Mutating a nanobody against ketohydroxyglutarate aldolase

The target, ketohydroxyglutarate aldolase from Actinophytocola sp., possibly a single domain of it: MVGQDWSRLPDQSRRSGVEHVLVSVADEALAEMSAVVDALRRAGLAVTEVLPSVGVVTGTVDSDTMPSLSAVPGVLAVEPDRGIQLPPPDSPVQ

The starting nanobody: EVQLVESGGGVVQPGGSLRLSCVASRILSDDDVMAWYRQTPGNQRDWLATIFDSEYAVYADSVKGRFTVSRDNAKNTVYLQMNSLRPEDTALYYCRDQPDKYWGQGTLVTVSS

Structure prediction before any mutation:
């Protein structure tokens, strides 16, 4: 580790960024989907949508909390939800 | 509005152990989700552990098996037991009240020979 300068740490009262995420639930946990969603919400996920038939939960989470979502039992993956949202009708690339 | 005070940091040799405490200014219950993080200068905060209740906690891979989070709701306190410490564990350690996004000021852990 390169030298430590503790005076340069960010102000802890500042808000972290907000991430839009898609959480995939493992196939073996689909029968317990509501419990997985409850654990994600308690971990700090602000749930936007639950798609139980395909095992997907979408929502927003602060960037400091995002890594903890992958450790919730039943979670297969956590991905950015930028390319899965409905594209804007006027998007030149989408 | 919520104050969190971490303590228990210090200087320890590699392979040593420390127990950190985090005292909250509000009453804690098993409904409260609390977490531990650490940070070094120039880096983002690293999530370490989240405790959902007295029997349910999750850990980052880098600390699983070495760190244990626990709570004592009667004392409004969350603990981080750190074992088998390594020089790369040197950091400022914070607890966090997850729903309210409040942070303590941190307690410094230095692992060096």
């Amino acid at each position: 580790m390169v030298g430590q300068d503790w005076s340069r740490l960010p102000d802890q009262s500042r808000r972290s960024g907000v991430e839009h995420v898609l959480v995939s639930v493992a196939d073996e946990a689909l029968a317990e989907m509501s419990a997985v969603v409850d654990a994600l919400r308690r971990a700090g996920l602000a749930v936007t949508e639950v798609l139980p038939s395909v095992g997907v939960v979408t929502g927003t989470v602060d960037s400091d909390t995002m890594p903890s979502l992958s450790a919730v039992p039943g979670v297969l993956a956590v991905e950015p939800d930028r390319g899965i949202q409905l594209p804007p009708p006027d998007s030149p690339v989408q | 509005e919520v104050q969190l005070v971490e303590s228990g940091g210090g200087v320890v040799q590699p392979g040593g152990s420390l127990r950190l405490s985090c005292v909250a200014s509000r009453i804690l219950s098993d409904d409260d989700v609390m977490a531990w993080y650490r940070q070094t200068p120039g880096n983002q905060r690293d999530w370490l552990a989240t405790i959902f209740d007295s029997e349910y906690a999750v850990y980052a891979d880098s600390v699983k098996g070495r760190f244990t989070v626990s709570r004592d709701n009667a004392k409004n306190t969350v603990y981080l037991q750190m074992n088998s410490l390594r020089p790369e564990d040197t950091a400022l350690y914070y607890c966090r009240d997850q729903p309210d996004k409040y942070w303590g000021q941190g307690t410094l852990v230095t692992v060096s020979s």

Positions run sequentially along each chain, without antibody numbering. At the start, the nanobody's CDR1 and CDR2 meet the target helix bearing R42 and A43, while CDR3 reaches target D62 and T65. The framework covers target W6, L9 and Q12 in a loop, and a helical stretch from D64 to A71. Every structure and effect on binding here is a computed estimate, and none has been measured. Each design mutates the parent sequence, the best nanobody so far.

1. F52L with Q98I is predicted to be harmful. In CDR2, L52 still lies against target R42 and A43 but loses the backbone hydrogen bond to R42, as does binder D30. In CDR3, isoleucine cannot replace glutamine's hydrogen bond to the target A43 backbone. These polar losses may explain the setback.

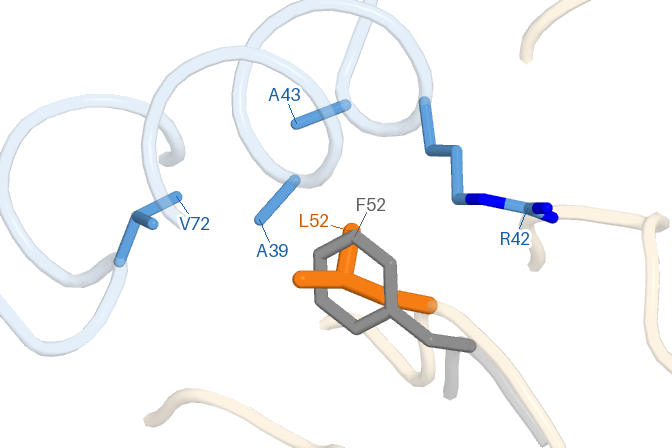
F52L near target R42 and A43, with the old side chain gray, the new one orange and target residues blue. Only one of the repeated predictions is pictured each time, with dashes for its possible hydrogen bonds; the discussion ignores those that don't recur across predictions.

2. T50H with F52I gives a far poorer predicted binder. The complex has no reliable arrangement, so new contacts cannot be read. Binder T50 only grazed target S68, and F52 rested on target R42 and A43. A bulkier histidine or a β-branched isoleucine could fit badly.

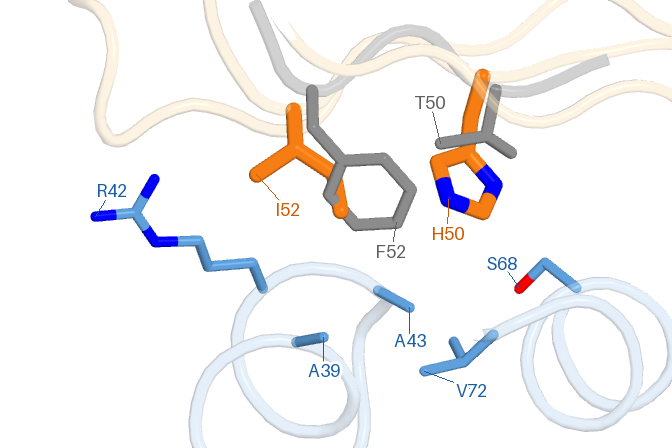
F52I and T50H with target R42, A43 and S68.

3. D53S with Y56R comes out far behind in the prediction, again without a trustworthy placement. In CDR2, these mutations remove a negative charge near target R42 and replace the ring on target P73 with a positive side chain. Repulsion from R42 is one possible cause.

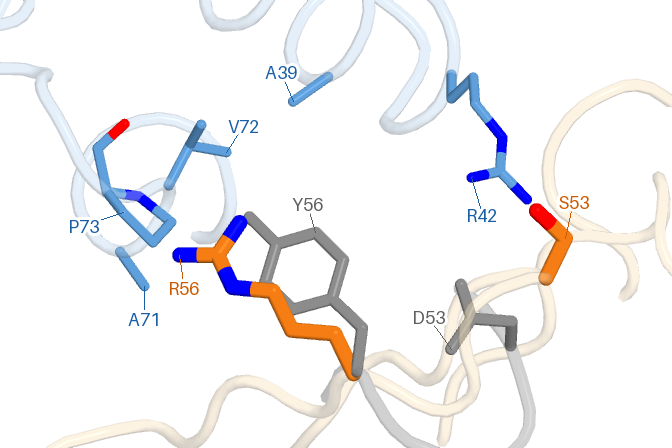
Y56R and D53S laid onto the parent's pose, with target R42 and P73.

4. With V58L and Q98I, the modelled interface improves. V58 in CDR2 touched target A71, and the longer leucine reaches V72 as well. I98 only skims the target, while binder Y37 moves its hydrogen bond from the target D64 backbone to T65. Better hydrophobic coverage is a plausible reason, though neither mutation is tested alone. Both enter the parent sequence.

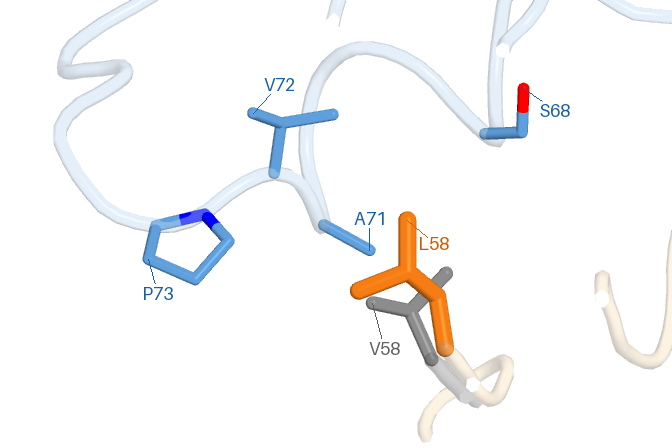
V58L beside target A71 and V72.

5. D53T with Y56F is predicted to destabilize the complex. Phenylalanine keeps tyrosine's contact with target P73, and threonine, like aspartate, hardly reaches target R42. Binder R45 stops packing against target D64, and binder Y37 returns to the D64 backbone. The contacts offer no clear explanation.

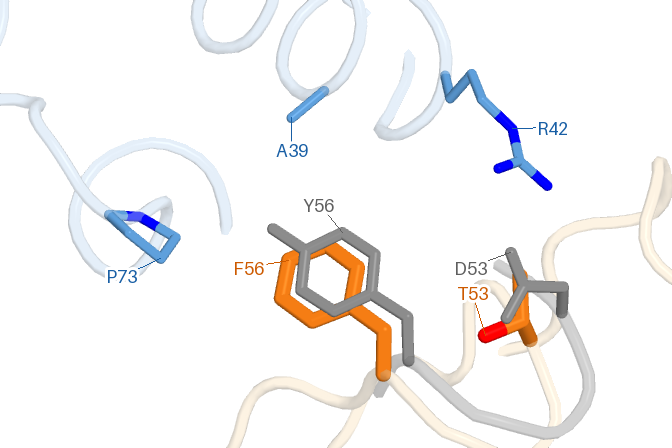
Y56F and D53T with target R42 and P73.

6. D31R with Y56Q is predicted to be harmless but no gain, so the parent stays. CDR1 position 31 only brushes target R42 with either charge. Glutamine gives up most of the contact with target P73, and binder F52 loses its hydrogen bond, while binder T40 gains contact with target W6. The ring at 56 appears dispensable.

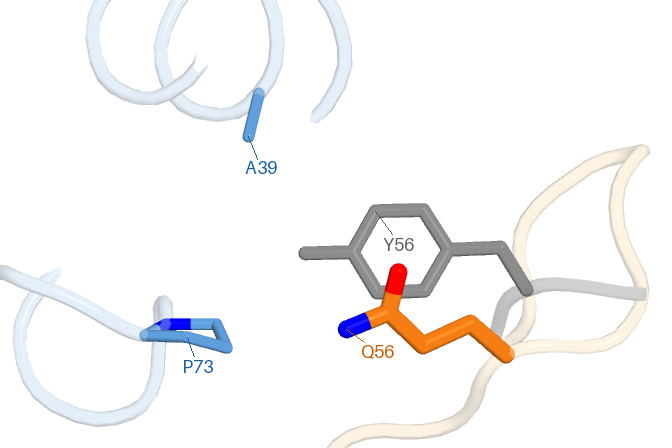
Y56Q near target A39 and P73.

7. F52L with S54P yields a better predicted binder. This time L52 retains both the backbone hydrogen bond to target R42 and the packing on R42 and A43. Position 54 has no lasting target contact before or after, but neighbouring D53 now forms a salt bridge with target R42. Proline may steady CDR2 in a shape that allows this. Both mutations join the parent sequence, so F52L, unsuccessful in design 1, evidently depends on its context.

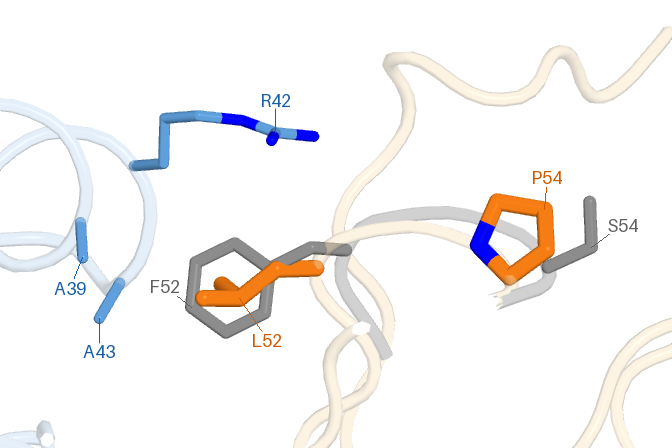
F52L and S54P with target A39, R42 and A43.

8. Under Y56K and R96F, the modelled interface deteriorates. In CDR3, R96 made a salt bridge with target D62 and a hydrogen bond to target T65, and phenylalanine can make neither. K56 leaves target A39 and P73, and the bridge from binder D53 to target R42 also disappears. Lost charge pairing is a likely cost.

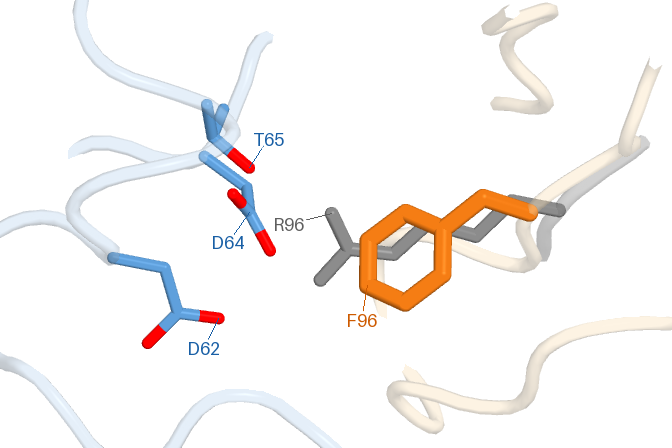
R96F with target D62, D64 and T65.

9. D30E with L52W is predicted to be very harmful. No dependable complex emerges. Binder D30 lay at the edge of target R42, while L52 sat snugly against R42 and A43. Tryptophan may be too large for a spot that accepts leucine or phenylalanine, though D30E could contribute.

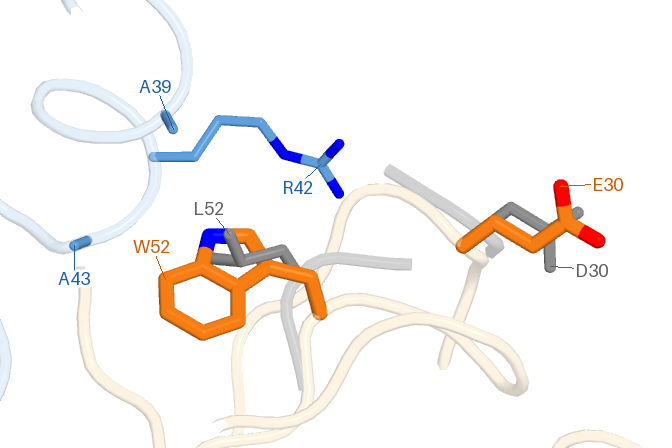
L52W and D30E near target R42 and A43.

10. Y56Q with Y59F comes out level in the prediction and is not kept. Glutamine again loosens the contact with target A39 and P73 at no evident cost. CDR2 position 59 only grazes target A71, with or without its hydroxyl.

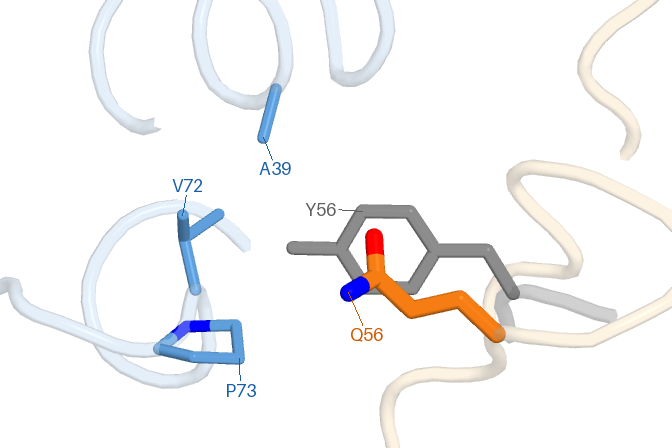
Y56Q beside target A39 and P73.

11. R96K with D100R is predicted to stabilize the complex. Lysine keeps arginine's links to target D62 and T65 and adds a salt bridge with target D64, which binder R45 gives up. CDR3 position 100 makes no consistent contact either way, but turning it positive may suit the acidic patch from a distance. The two effects cannot be separated, and both mutations pass into the parent sequence.

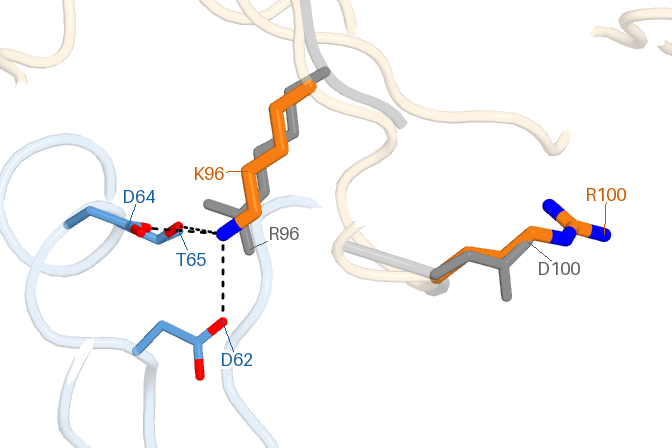
R96K and D100R with target D62, D64 and T65.

12. V33A with L52P falls far behind in the prediction. In CDR1, the smaller alanine nearly loses valine's contact with target R42. P52 still touches R42 but loses target A39, A43 and the backbone hydrogen bond. Proline lacks an amide hydrogen and restricts the backbone, which may disturb the fit to this helix.

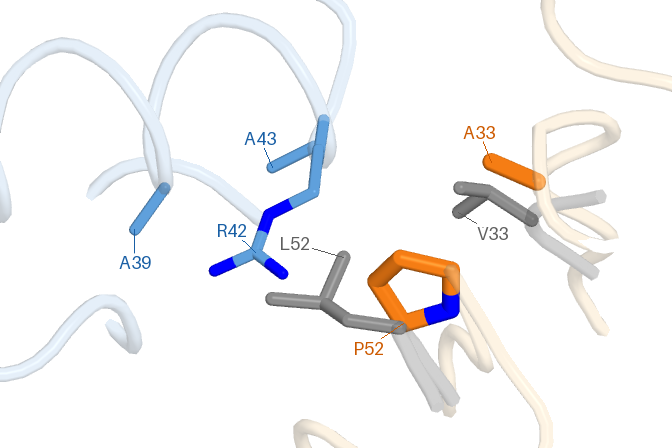
L52P and V33A with target A39, R42 and A43.

13. L52E with Y56G makes a much poorer predicted binder, with no convincing pose. The parent's L52 and Y56 covered target A39, R42, A43 and P73. A charged glutamate and a glycine without a side chain presumably serve this largely nonpolar surface badly.

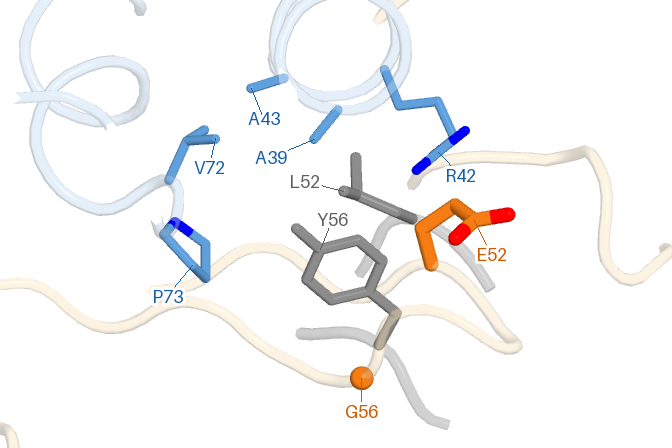
L52E and Y56G with target A39, R42, A43 and P73.

14. V33S with Y59Q is predicted to be neutral, leaving the parent in place. Serine trades valine's packing on target R42 for a hydrogen bond to its backbone, while binder D30 loses its own bond to R42. These changes may cancel. Q59, like tyrosine, stays at the fringe of target A71.

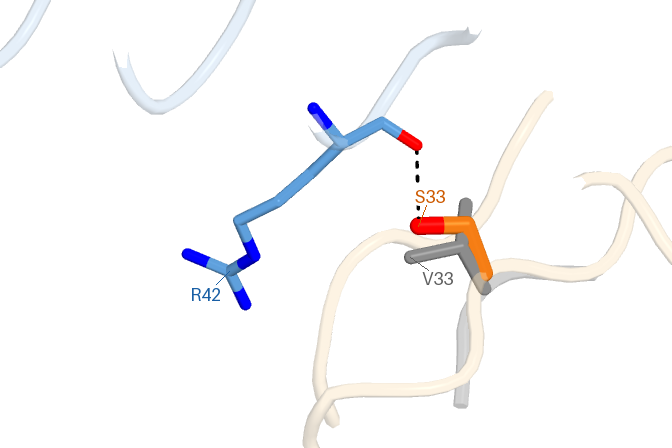
V33S beside target R42.

15. Y59H with K96F is predicted to weaken the complex. H59 remains marginal to target A71, but F96 forfeits the salt bridges with target D62 and D64 and the hydrogen bond to T65. Binder R45 reclaims D64, apparently without making up the loss. Together with design 8, this suggests that position 96 needs its positive charge.

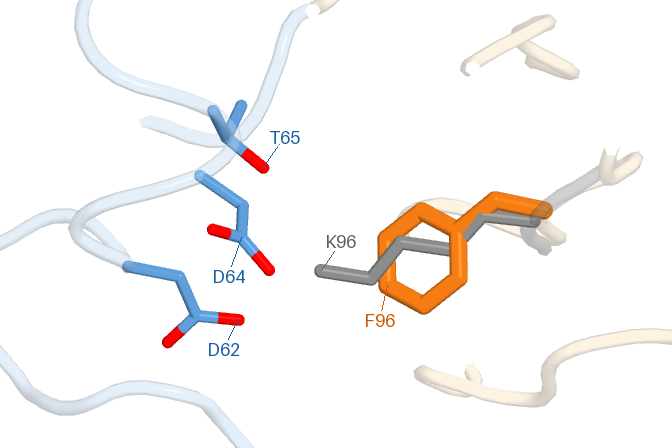
K96F with target D62, D64 and T65.

16. With L52D and Y56S, the modelled interface deteriorates sharply. D52 gains a salt bridge with target R42, but binder D53 loses its own, so the bridge merely moves. Leucine's contacts with target A39 and A43 and its backbone hydrogen bond vanish, and S56 falls short of target P73. Charge pairing seems a poor substitute for this packing.

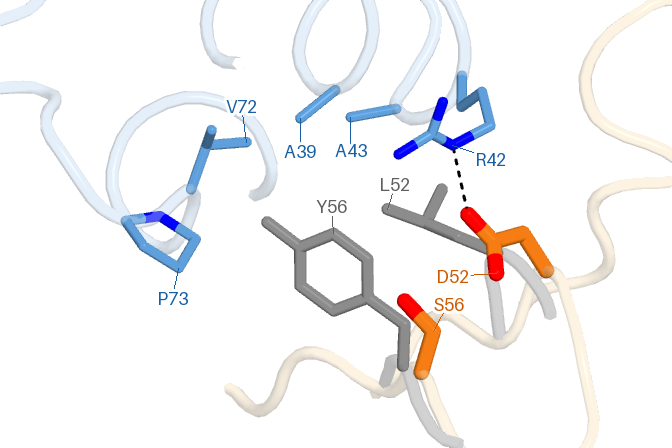
L52D and Y56S with target A39, R42, A43 and P73.

17. D32W with L58K is predicted to destabilize the complex greatly. In CDR1, W32 loses aspartate's faint contact with target R42. K58 lies against target S70 and A71 instead of A71 and V72. Binder T50 takes over from W47 on target S68 and A71, suggesting that the nanobody shifts, perhaps because lysine suits the nonpolar patch poorly.

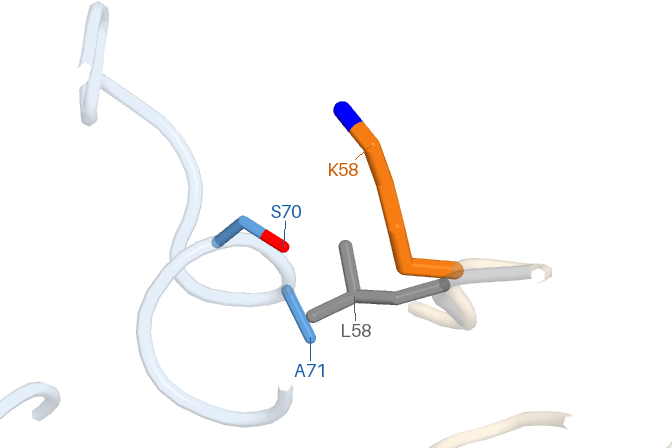
L58K with target S70 and A71, the parent laid onto the new pose.

The best design is design 11, a far better predicted binder than the start, with a confidently modelled interface. It carries F52L, S54P, V58L, R96K, Q98I and D100R: EVQLVESGGGVVQPGGSLRLSCVASRILSDDDVMAWYRQTPGNQRDWLATILDPEYALYADSVKGRFTVSRDNAKNTVYLQMNSLRPEDTALYYCKDIPRKYWGQGTLVTVSS

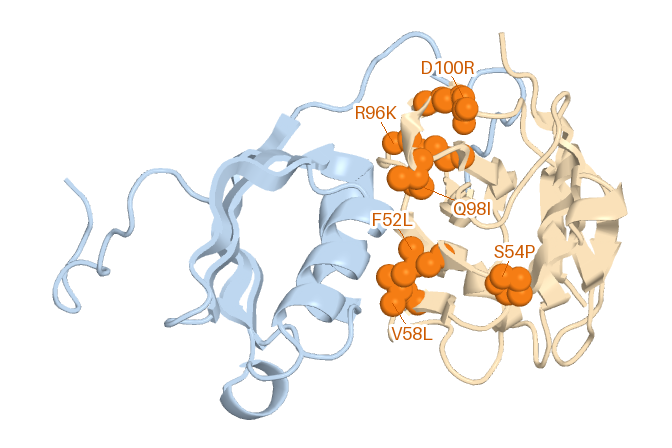
The final complex, with the target pale blue, the nanobody pale orange and side chains that differ from the start as orange spheres.

The predictions favor a binder that combines nonpolar packing with well-placed charges. Against target A39, R42 and A43, they favor leucine or phenylalanine at binder position 52 with its backbone hydrogen bond intact, and D53 beside it to pair with R42. Target A71 and V72 suit leucine at 58. Target D62, D64 and T65 call for positive side chains, with lysine at 96 supported by K101. The framework also carries the interface: binder Y37 meets target D64 and T65, W47 covers P67, S68 and A71, and P41, L92 and L108 lie over the loop bearing target W6 and L9.

Binder positions 31 and 59 look tolerant, as do serine at 33 and glutamine at 56. The predictions disfavor charge, proline, isoleucine or tryptophan at 52, very small or positive residues at 56, lysine at 58 and phenylalanine at 96. Since every mutation came with a partner, these preferences remain inferences.